Side-chain replacements in a nanobody directed at ribosomal protein uL24

The nanobody covered a surface of the large ribosomal subunit protein uL24, from the Terrabacteria group, where largely nonpolar strand residues lay beside loops bearing lysine and arginine. All structures and changes in binding were predicted by computer, and none was measured at the bench.

Target sequence: MRPKVHVKKGDEVLVIAGKDKGKRGKVQAVFPKEGRVIVEGVNIVKRHVRPNPQMMQGGIIEKPAPIHASNVMIWCSNCNAPRRINKRSENGKKVRVCNKCGTSFDD

Starting nanobody: QLQLVESGGGLVQAGGSMRLSCAASGFSDDIAFGWHRQAPGKQRELVAKIFITVIEYDDSVKGRFTISRDNTKNTVYLQMNSLKVEDTAVYYCAAGDVRDYGEFAYWGQGTQVTVSS

Predicted complex (target, then binder):
Amino acid sequence: MRPKVHVKKGDEVLVIAGKDKGKRGKVQAVFPKEGRVIVEGVNIVKRHVRPNPQMMQGGIIEKPAPIHASNVMIWCSNCNAPRRINKRSENGKKVRVCNKCGTSFDD
Amino acid sequence: QLQLVESGGGLVQAGGSMRLSCAASGFSDDIAFGWHRQAPGKQRELVAKIFITVIEYDDSVKGRFTISRDNTKNTVYLQMNSLKVEDTAVYYCAAGDVRDYGEFAYWGQGTQVTVSS
Repeated sequence: MRPKVHVKKGDEVLVIAGKDKGKRGKVQAVFPKEGRVIVEGVNIVKRHVRPNPQMMQGGIIEKPAPIHASNVMIWCSNCNAPRRINKRSENGKKVRVCNKCGTSFDD
Repeated sequence: QLQLVESGGGLVQAGGSMRLSCAASGFSDDIAFGWHRQAPGKQRELVAKIFITVIEYDDSVKGRFTISRDNTKNTVYLQMNSLKVEDTAVYYCAAGDVRDYGEFAYWGQGTQVTVSS
């Protein structure tokens, strides 16, 4: 059993729920088994980094942490709006398209 | 328990302005709102919708109408400028879950807007 995630790495998405509602960003990673995604600029957490050759004194870094995929919708740049995803067959292969304008989310 | 009440309609001359209000009760922050209109003998059509920070307009009203939301008053507005006789219609406020963007399950009773030449 594997939850489906409707977005892929590189997609622009809008966060529609939770503390980051209203933020947009690119999907940096997808975790299909968990149904979660990492979105640039979303759910930023602080991590303590121990001293190492690249950061001699260590410190605190900020990085996005996973959120549930149901909290995002794909962003259609042509519509300038979040959209549902339809599937269309092109050259024997299904592509994800905007449900309103038909622009492909798959290049 | 979920209620939408429109107000602000009436008679206005072409070229004029009018602001419609929609008081929303029983709704949470996860609700998208829209304004629709129905002219006599025509089907109801989308005018504008808003959820979170995302706003969309029908092409016929772009640049003339502005939808906005005041969460502190639980009120949605439609500012209508440069009104045309063709804008004459009953205007309905509508609401639905943001995950169903583009589908509205709750509707107000409507407010009449009449634009005279």

Residues were numbered sequentially along each chain, without an antibody numbering scheme. The target's strands supplied Leu14, Gly22, Met73, Trp75, Ala81 and Pro82, and its loops supplied Ile16, Lys21, Arg83, Arg84 and Asn99. The nanobody met this surface with its three binding loops, CDR1, CDR2 and CDR3. Each mutant was built from and compared with the best design so far, termed the incumbent.

The first mutant carried F51I in CDR2, where Phe51 rested against target Leu14, Ile16 and Pro82. Relative to the incumbent, it was predicted to bind worse. No reliable bound arrangement emerged, but a smaller, branched side chain may have covered this nonpolar patch less well than a ring.

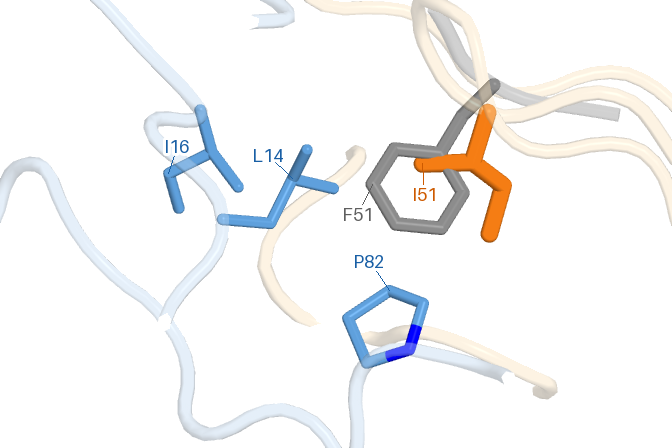
F51I, with the old side chain in gray, the new one in orange, and target Leu14, Ile16 and Pro82 in blue. Dashes in these pictures mark polar contacts in a single prediction; a bond that most other predictions lack is treated as absent in the text.

F51Y was next combined with R99K and Y101W in CDR3, where Arg99 lay against target Ile16 and Tyr101 only grazed target Met73, Pro82, Arg83 and Arg84. Predicted binding trailed that of the incumbent. The mutant could not be placed with confidence, and no single replacement could be blamed.

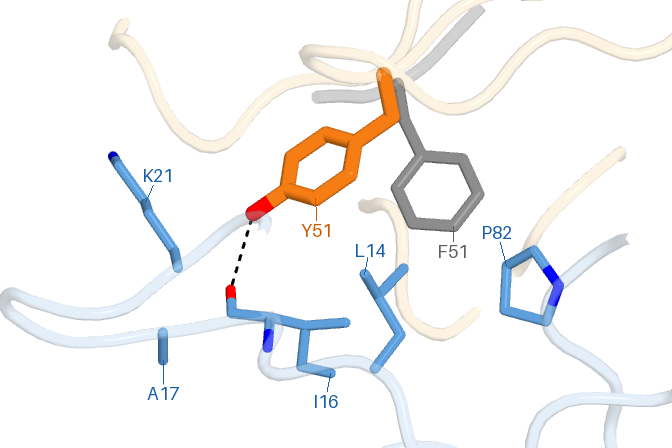
F51Y with target Leu14, Ile16, Lys21 and Pro82.

R99E reversed the charge of the binder arginine that leaned on target Ile16. This mutant showed a large loss of computed affinity. Its position on the target was uncertain, though glutamate plausibly lacked both the reach and the charge that suited the site.

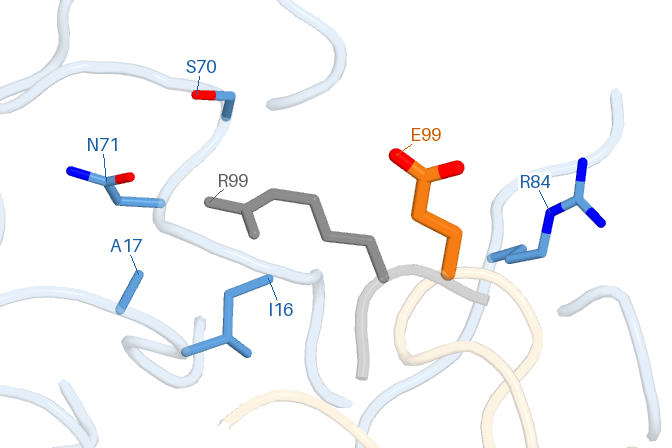
R99E with target Ile16, Ser70 and Arg84.

I52Y put an aromatic ring in CDR2, where Ile52 touched target Ile16 and Lys21. Grafting it onto the incumbent loosened the modelled grip. No dependable complex was obtained, so crowding by the bulkier tyrosine remained a conjecture.

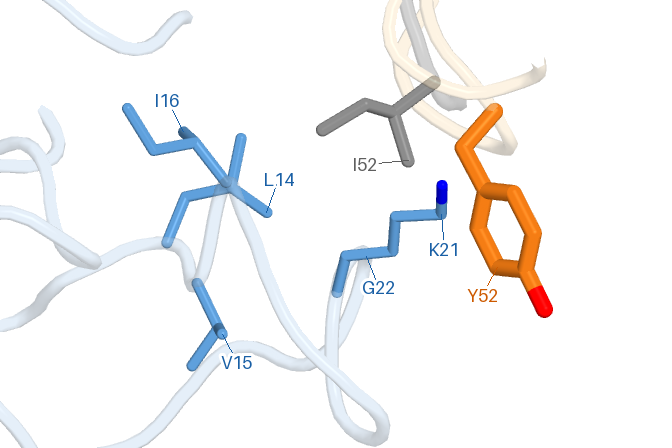
I52Y near target Ile16, Lys21 and Gly22.

R99V exchanged the binder arginine beside target Ile16 for a short hydrophobic residue. For binding, it was predicted to be strongly detrimental. Although the geometry was unresolved, the results for valine and glutamate together suggested that arginine's length or its charged tip mattered.

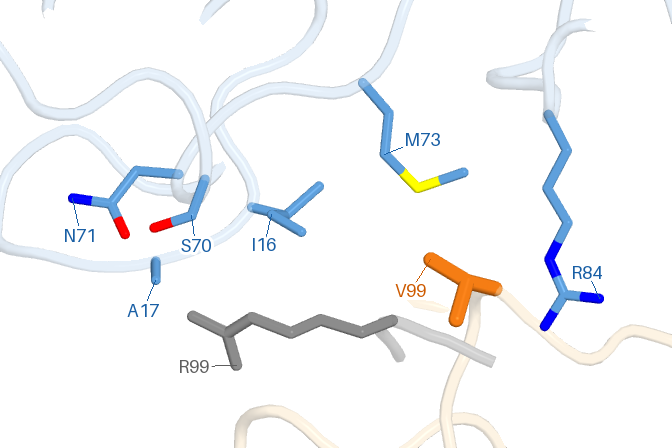
R99V laid onto the earlier design's pose, with target Ile16, Ser70, Met73 and Arg84.

G102D added an acidic side chain to CDR3 at a glycine with no lasting target contact. The mutant was expected to bind better than the incumbent, and took its place. Asp102 made no steady contact either, but binder Val98 now reached target Met73, and binder Tyr101 settled against target Arg84. Aspartate may have restrained the loop while complementing the positive charge of the surface.

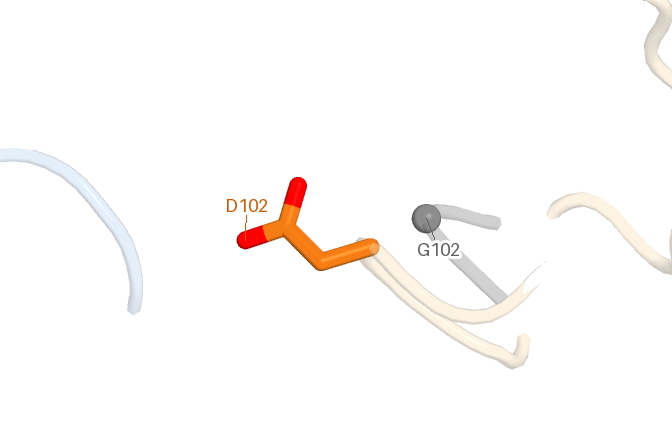
G102D, with no target residue close enough to be drawn.

E56D shortened a CDR2 glutamate that touched target Ala81 and formed a salt bridge with target Arg83. Computed binding fell far behind that of the incumbent. No trustworthy pose was found, but since the charge was conserved, inadequate reach toward the arginine was a likely cause.

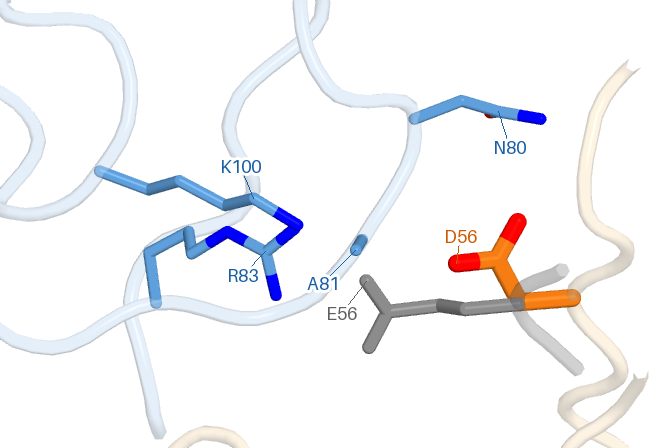
E56D with target Ala81, Arg83 and Lys100.

Y101W was then made alone, at a tyrosine that by now lay against target Arg83, Arg84, Asn99 and Lys100. The binder carrying it gained predicted affinity and became the incumbent. Trp101 rested on target Pro82, and binder Asp102 acquired a hydrogen bond to target Asn99. Aromatic rings often pair well with proline, which may explain the gain. The earlier loss with this replacement, among other changes and without Asp102, had thus been a poor guide to its own effect.

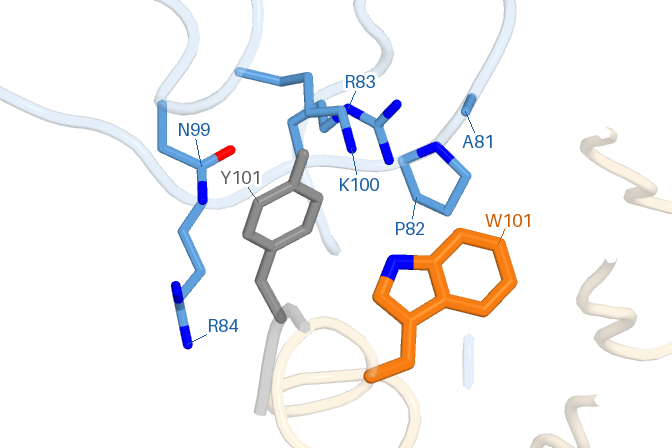
Y101W with target Pro82, Arg83, Arg84 and Asn99.

F51Q substituted a polar amide for the binder ring covering target Leu14 and Ile16. It greatly weakened the predicted hold on the target. The complex was poorly defined, but glutamine would be an unlikely partner for two hydrocarbon side chains that offer no hydrogen bonds.

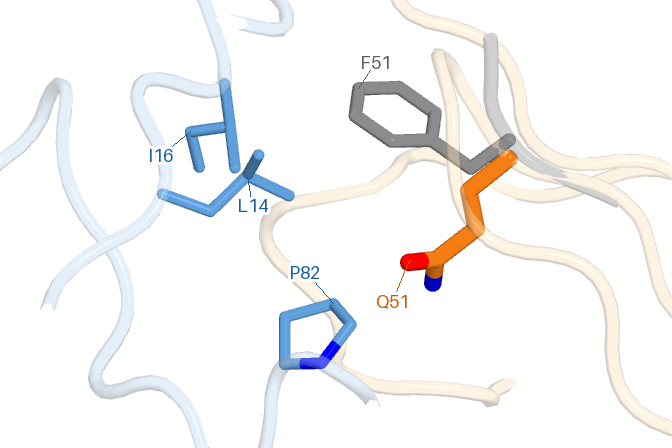
F51Q laid onto the earlier design's pose, with target Leu14, Ile16 and Pro82.

D29E, D30W and D102W altered three aspartates together. In CDR1, Asp29 brushed target Lys21 and Asp30 formed a salt bridge with it, while binder Asp102 bonded to target Asn99. The combination was computed to be highly detrimental. It yielded no credible pose; removing two negative charges opposite a basic surface may have contributed, as may the added bulk.

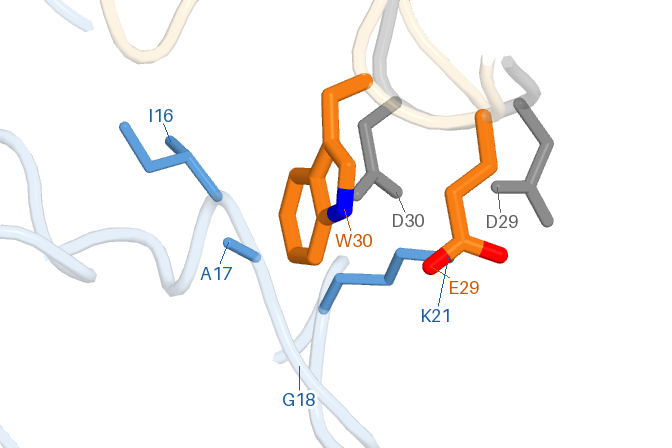
D30W and D29E laid onto the earlier design's pose, with target Ile16, Ala17, Gly18 and Lys21.

D30L changed only the binder aspartate that lay against target Lys21 and paired with its charge. Relative to the incumbent, this mutant was predicted to bind far worse. Leu30 touched target Ile16 instead, and binder Arg99 lost a hydrogen bond to the backbone of target Ser70. The nonpolar contact apparently could not repay the loss of the salt bridge.

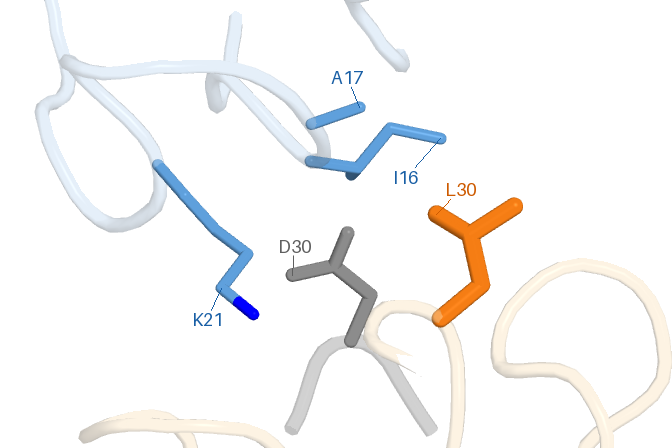
D30L with target Ile16, Ala17 and Lys21.

I52V trimmed one carbon from the binder isoleucine, which then touched target Lys21 and Gly22. Modelled binding resembled that of the incumbent, which was retained. Valine kept both contacts, while target Lys21 gained a backbone hydrogen bond with binder Asp29 and a contact with binder Phe51. The extra carbon seemed dispensable.

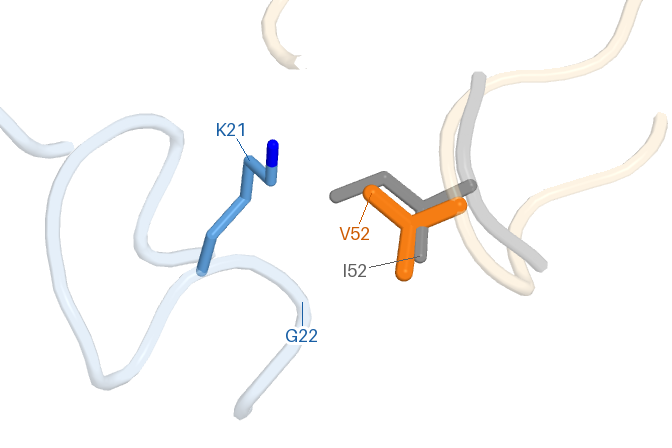
I52V beside target Lys21 and Gly22.

F51W, I52V and V98I were introduced together. Binder Phe51 had covered target Leu14 and Ile16, binder Ile52 had met target Lys21 and Gly22, and binder Val98 had touched target Ile16 and Met73. The mutant showed a gain in computed affinity, and all three replacements passed into the incumbent. Trp51 kept the old ring's partners and added target Lys21, whereas Val52 retained only target Lys21 and Ile98 only target Ile16. Binder Thr53 gained a hydrogen bond to the backbone of target Gly22. The broader ring was a plausible contributor, but its effect was not isolated.

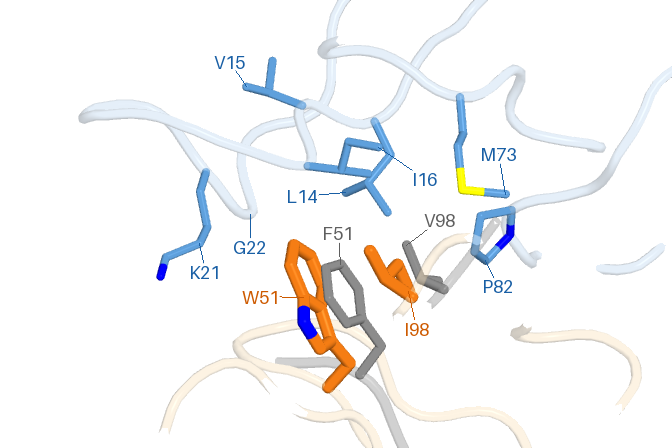
F51W and V98I with target Leu14, Ile16, Lys21 and Met73.

D30S, T53I and E56R replaced the binder's salt-bridge partners for target Lys21 and Arg83, along with the threonine bonded to target Gly22. Grafting them onto the incumbent sharply loosened its predicted grip. Ser30 had no stable contact, Ile53 merely touched target Gly22, and Arg56 bonded to the backbone of target Asn80. Among other shifts, binder Asp29 took over the pairing with target Lys21, and binder Asp102 lost its bond to target Asn99. Poorer charge complementarity was a reasonable, though unproven, explanation.

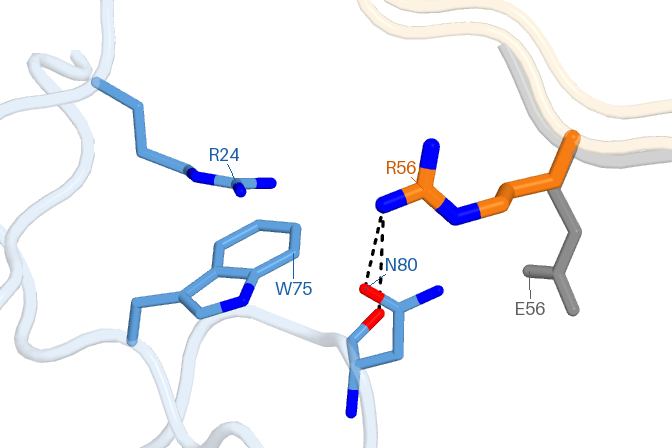
E56R with target Arg24, Trp75 and Asn80, the old binder laid onto the new pose.

K49W, W51Q and I98M changed, respectively, a lysine close to the like charge of target Arg83, the ring spanning target Leu14, Ile16 and Lys21, and an isoleucine on target Ile16. The set was predicted to be very harmful to binding and could not be positioned reliably. Glutamine at position 51 was a suspect, given its earlier result, and any benefit from relieving the charge repulsion could not be judged.

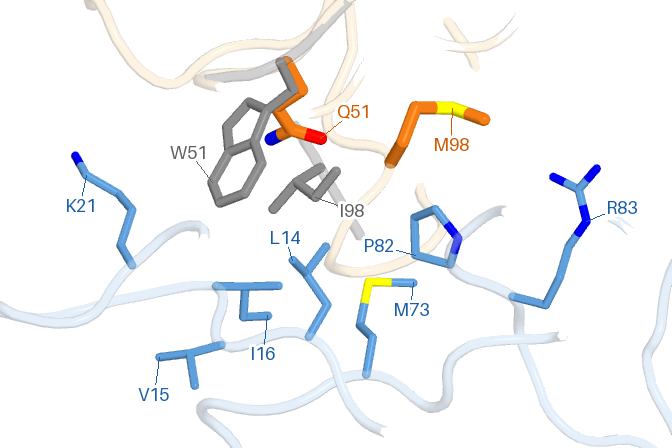
W51Q and I98M laid onto the earlier design's pose, with target Leu14, Ile16, Lys21 and Met73.

A32L and D97Y enlarged two binder residues without steady target contacts, while V52I restored isoleucine beside target Lys21. This mutant was expected to bind worse than the incumbent. Leu32 and Tyr97 found no lasting partners, and Ile52 stayed on the lysine. Binder Trp101 gained target Ala81, but the hydrogen bonds to target Gly22 and Asn99 disappeared, perhaps because added bulk shifted the loops.

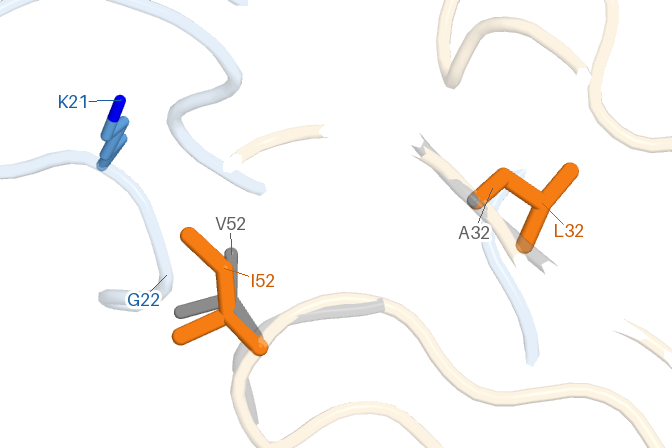
V52I and A32L with target Lys21 and Gly22.

W51Y placed a phenol where the binder's indole covered target Leu14, Ile16 and Lys21. Predicted binding trailed that of the incumbent by a wide margin. Tyrosine kept those partners and added a hydrogen bond to the backbone of target Ile16; elsewhere, other contacts formed, although binder Asp102 lost target Asn99. The contacts did not readily explain so large a loss.

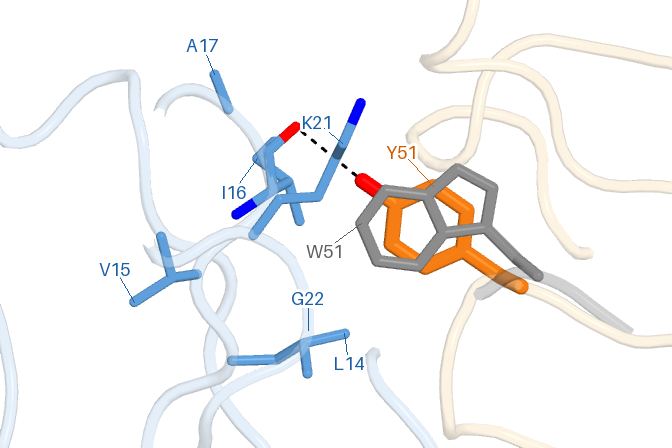
W51Y with target Leu14, Ile16 and Lys21.

D102P removed a binder carboxylate that now formed a salt bridge with target Arg83 as well as its hydrogen bond to target Asn99. Compared with the incumbent, the mutant showed a large loss of modelled affinity. Pro102 made no steady contact, and target Lys21 lost both its salt bridge with binder Asp30 and its contact with binder Val52. Rigidity alone seemed insufficient here, and proline may also have distorted the loop.

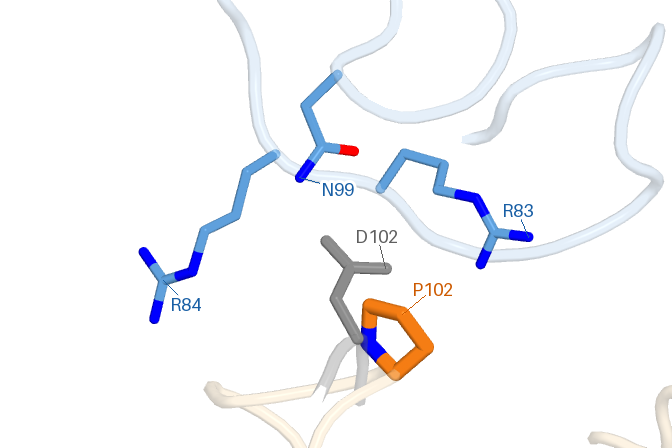
D102P with target Arg83, Arg84 and Asn99.

The best design overall therefore carried F51W, I52V, V98I, Y101W and G102D. It was predicted to bind far better than the starting nanobody, although confidence in its modelled interface was only moderate.

Final nanobody: QLQLVESGGGLVQAGGSMRLSCAASGFSDDIAFGWHRQAPGKQRELVAKIWVTVIEYDDSVKGRFTISRDNTKNTVYLQMNSLKVEDTAVYYCAAGDIRDWDEFAYWGQGTQVTVSS

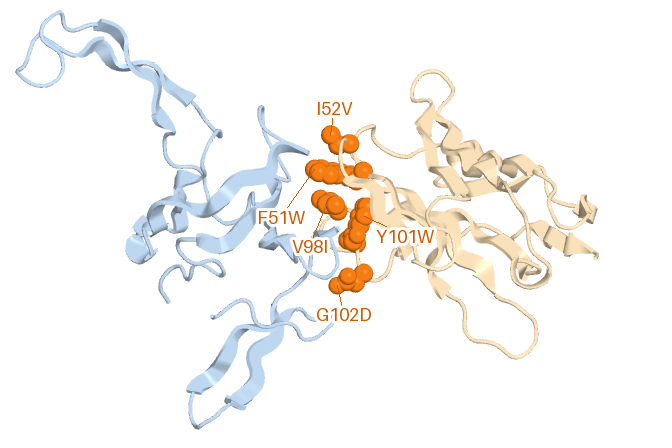
The whole final complex, with the target in pale blue, the binder in pale orange and the side chains that differ from the start as orange spheres.

Taken together, the predictions favored a binder that covered the target's nonpolar patch and offered acids to the basic residues around it. The cover came from binder Trp51 over target Leu14, Ile16 and Lys21, binder Val54 on target Leu14, Trp75 and Pro82, binder Ile98 on target Ile16, and binder Trp101 on target Pro82. Binder position 52 suited valine or isoleucine, and position 99 suited arginine, which lay along target Ile16. Among the acids, binder Asp30 paired with target Lys21, and binder Glu56 and Asp102 with target Arg83. Binder Asp100 also paired with target Arg84, and binder Thr53 bonded to the backbone of target Gly22, although these two, like Val54 and Ile98, were never varied alone.

The predictions argued against smaller or more polar side chains at binder position 51, even tyrosine, against a bulky ring at 52, and against glutamate or valine at 99. They likewise disfavored removing the acid at 30 or 102, or shortening it at 56, where the same charge on a shorter side chain did not suffice.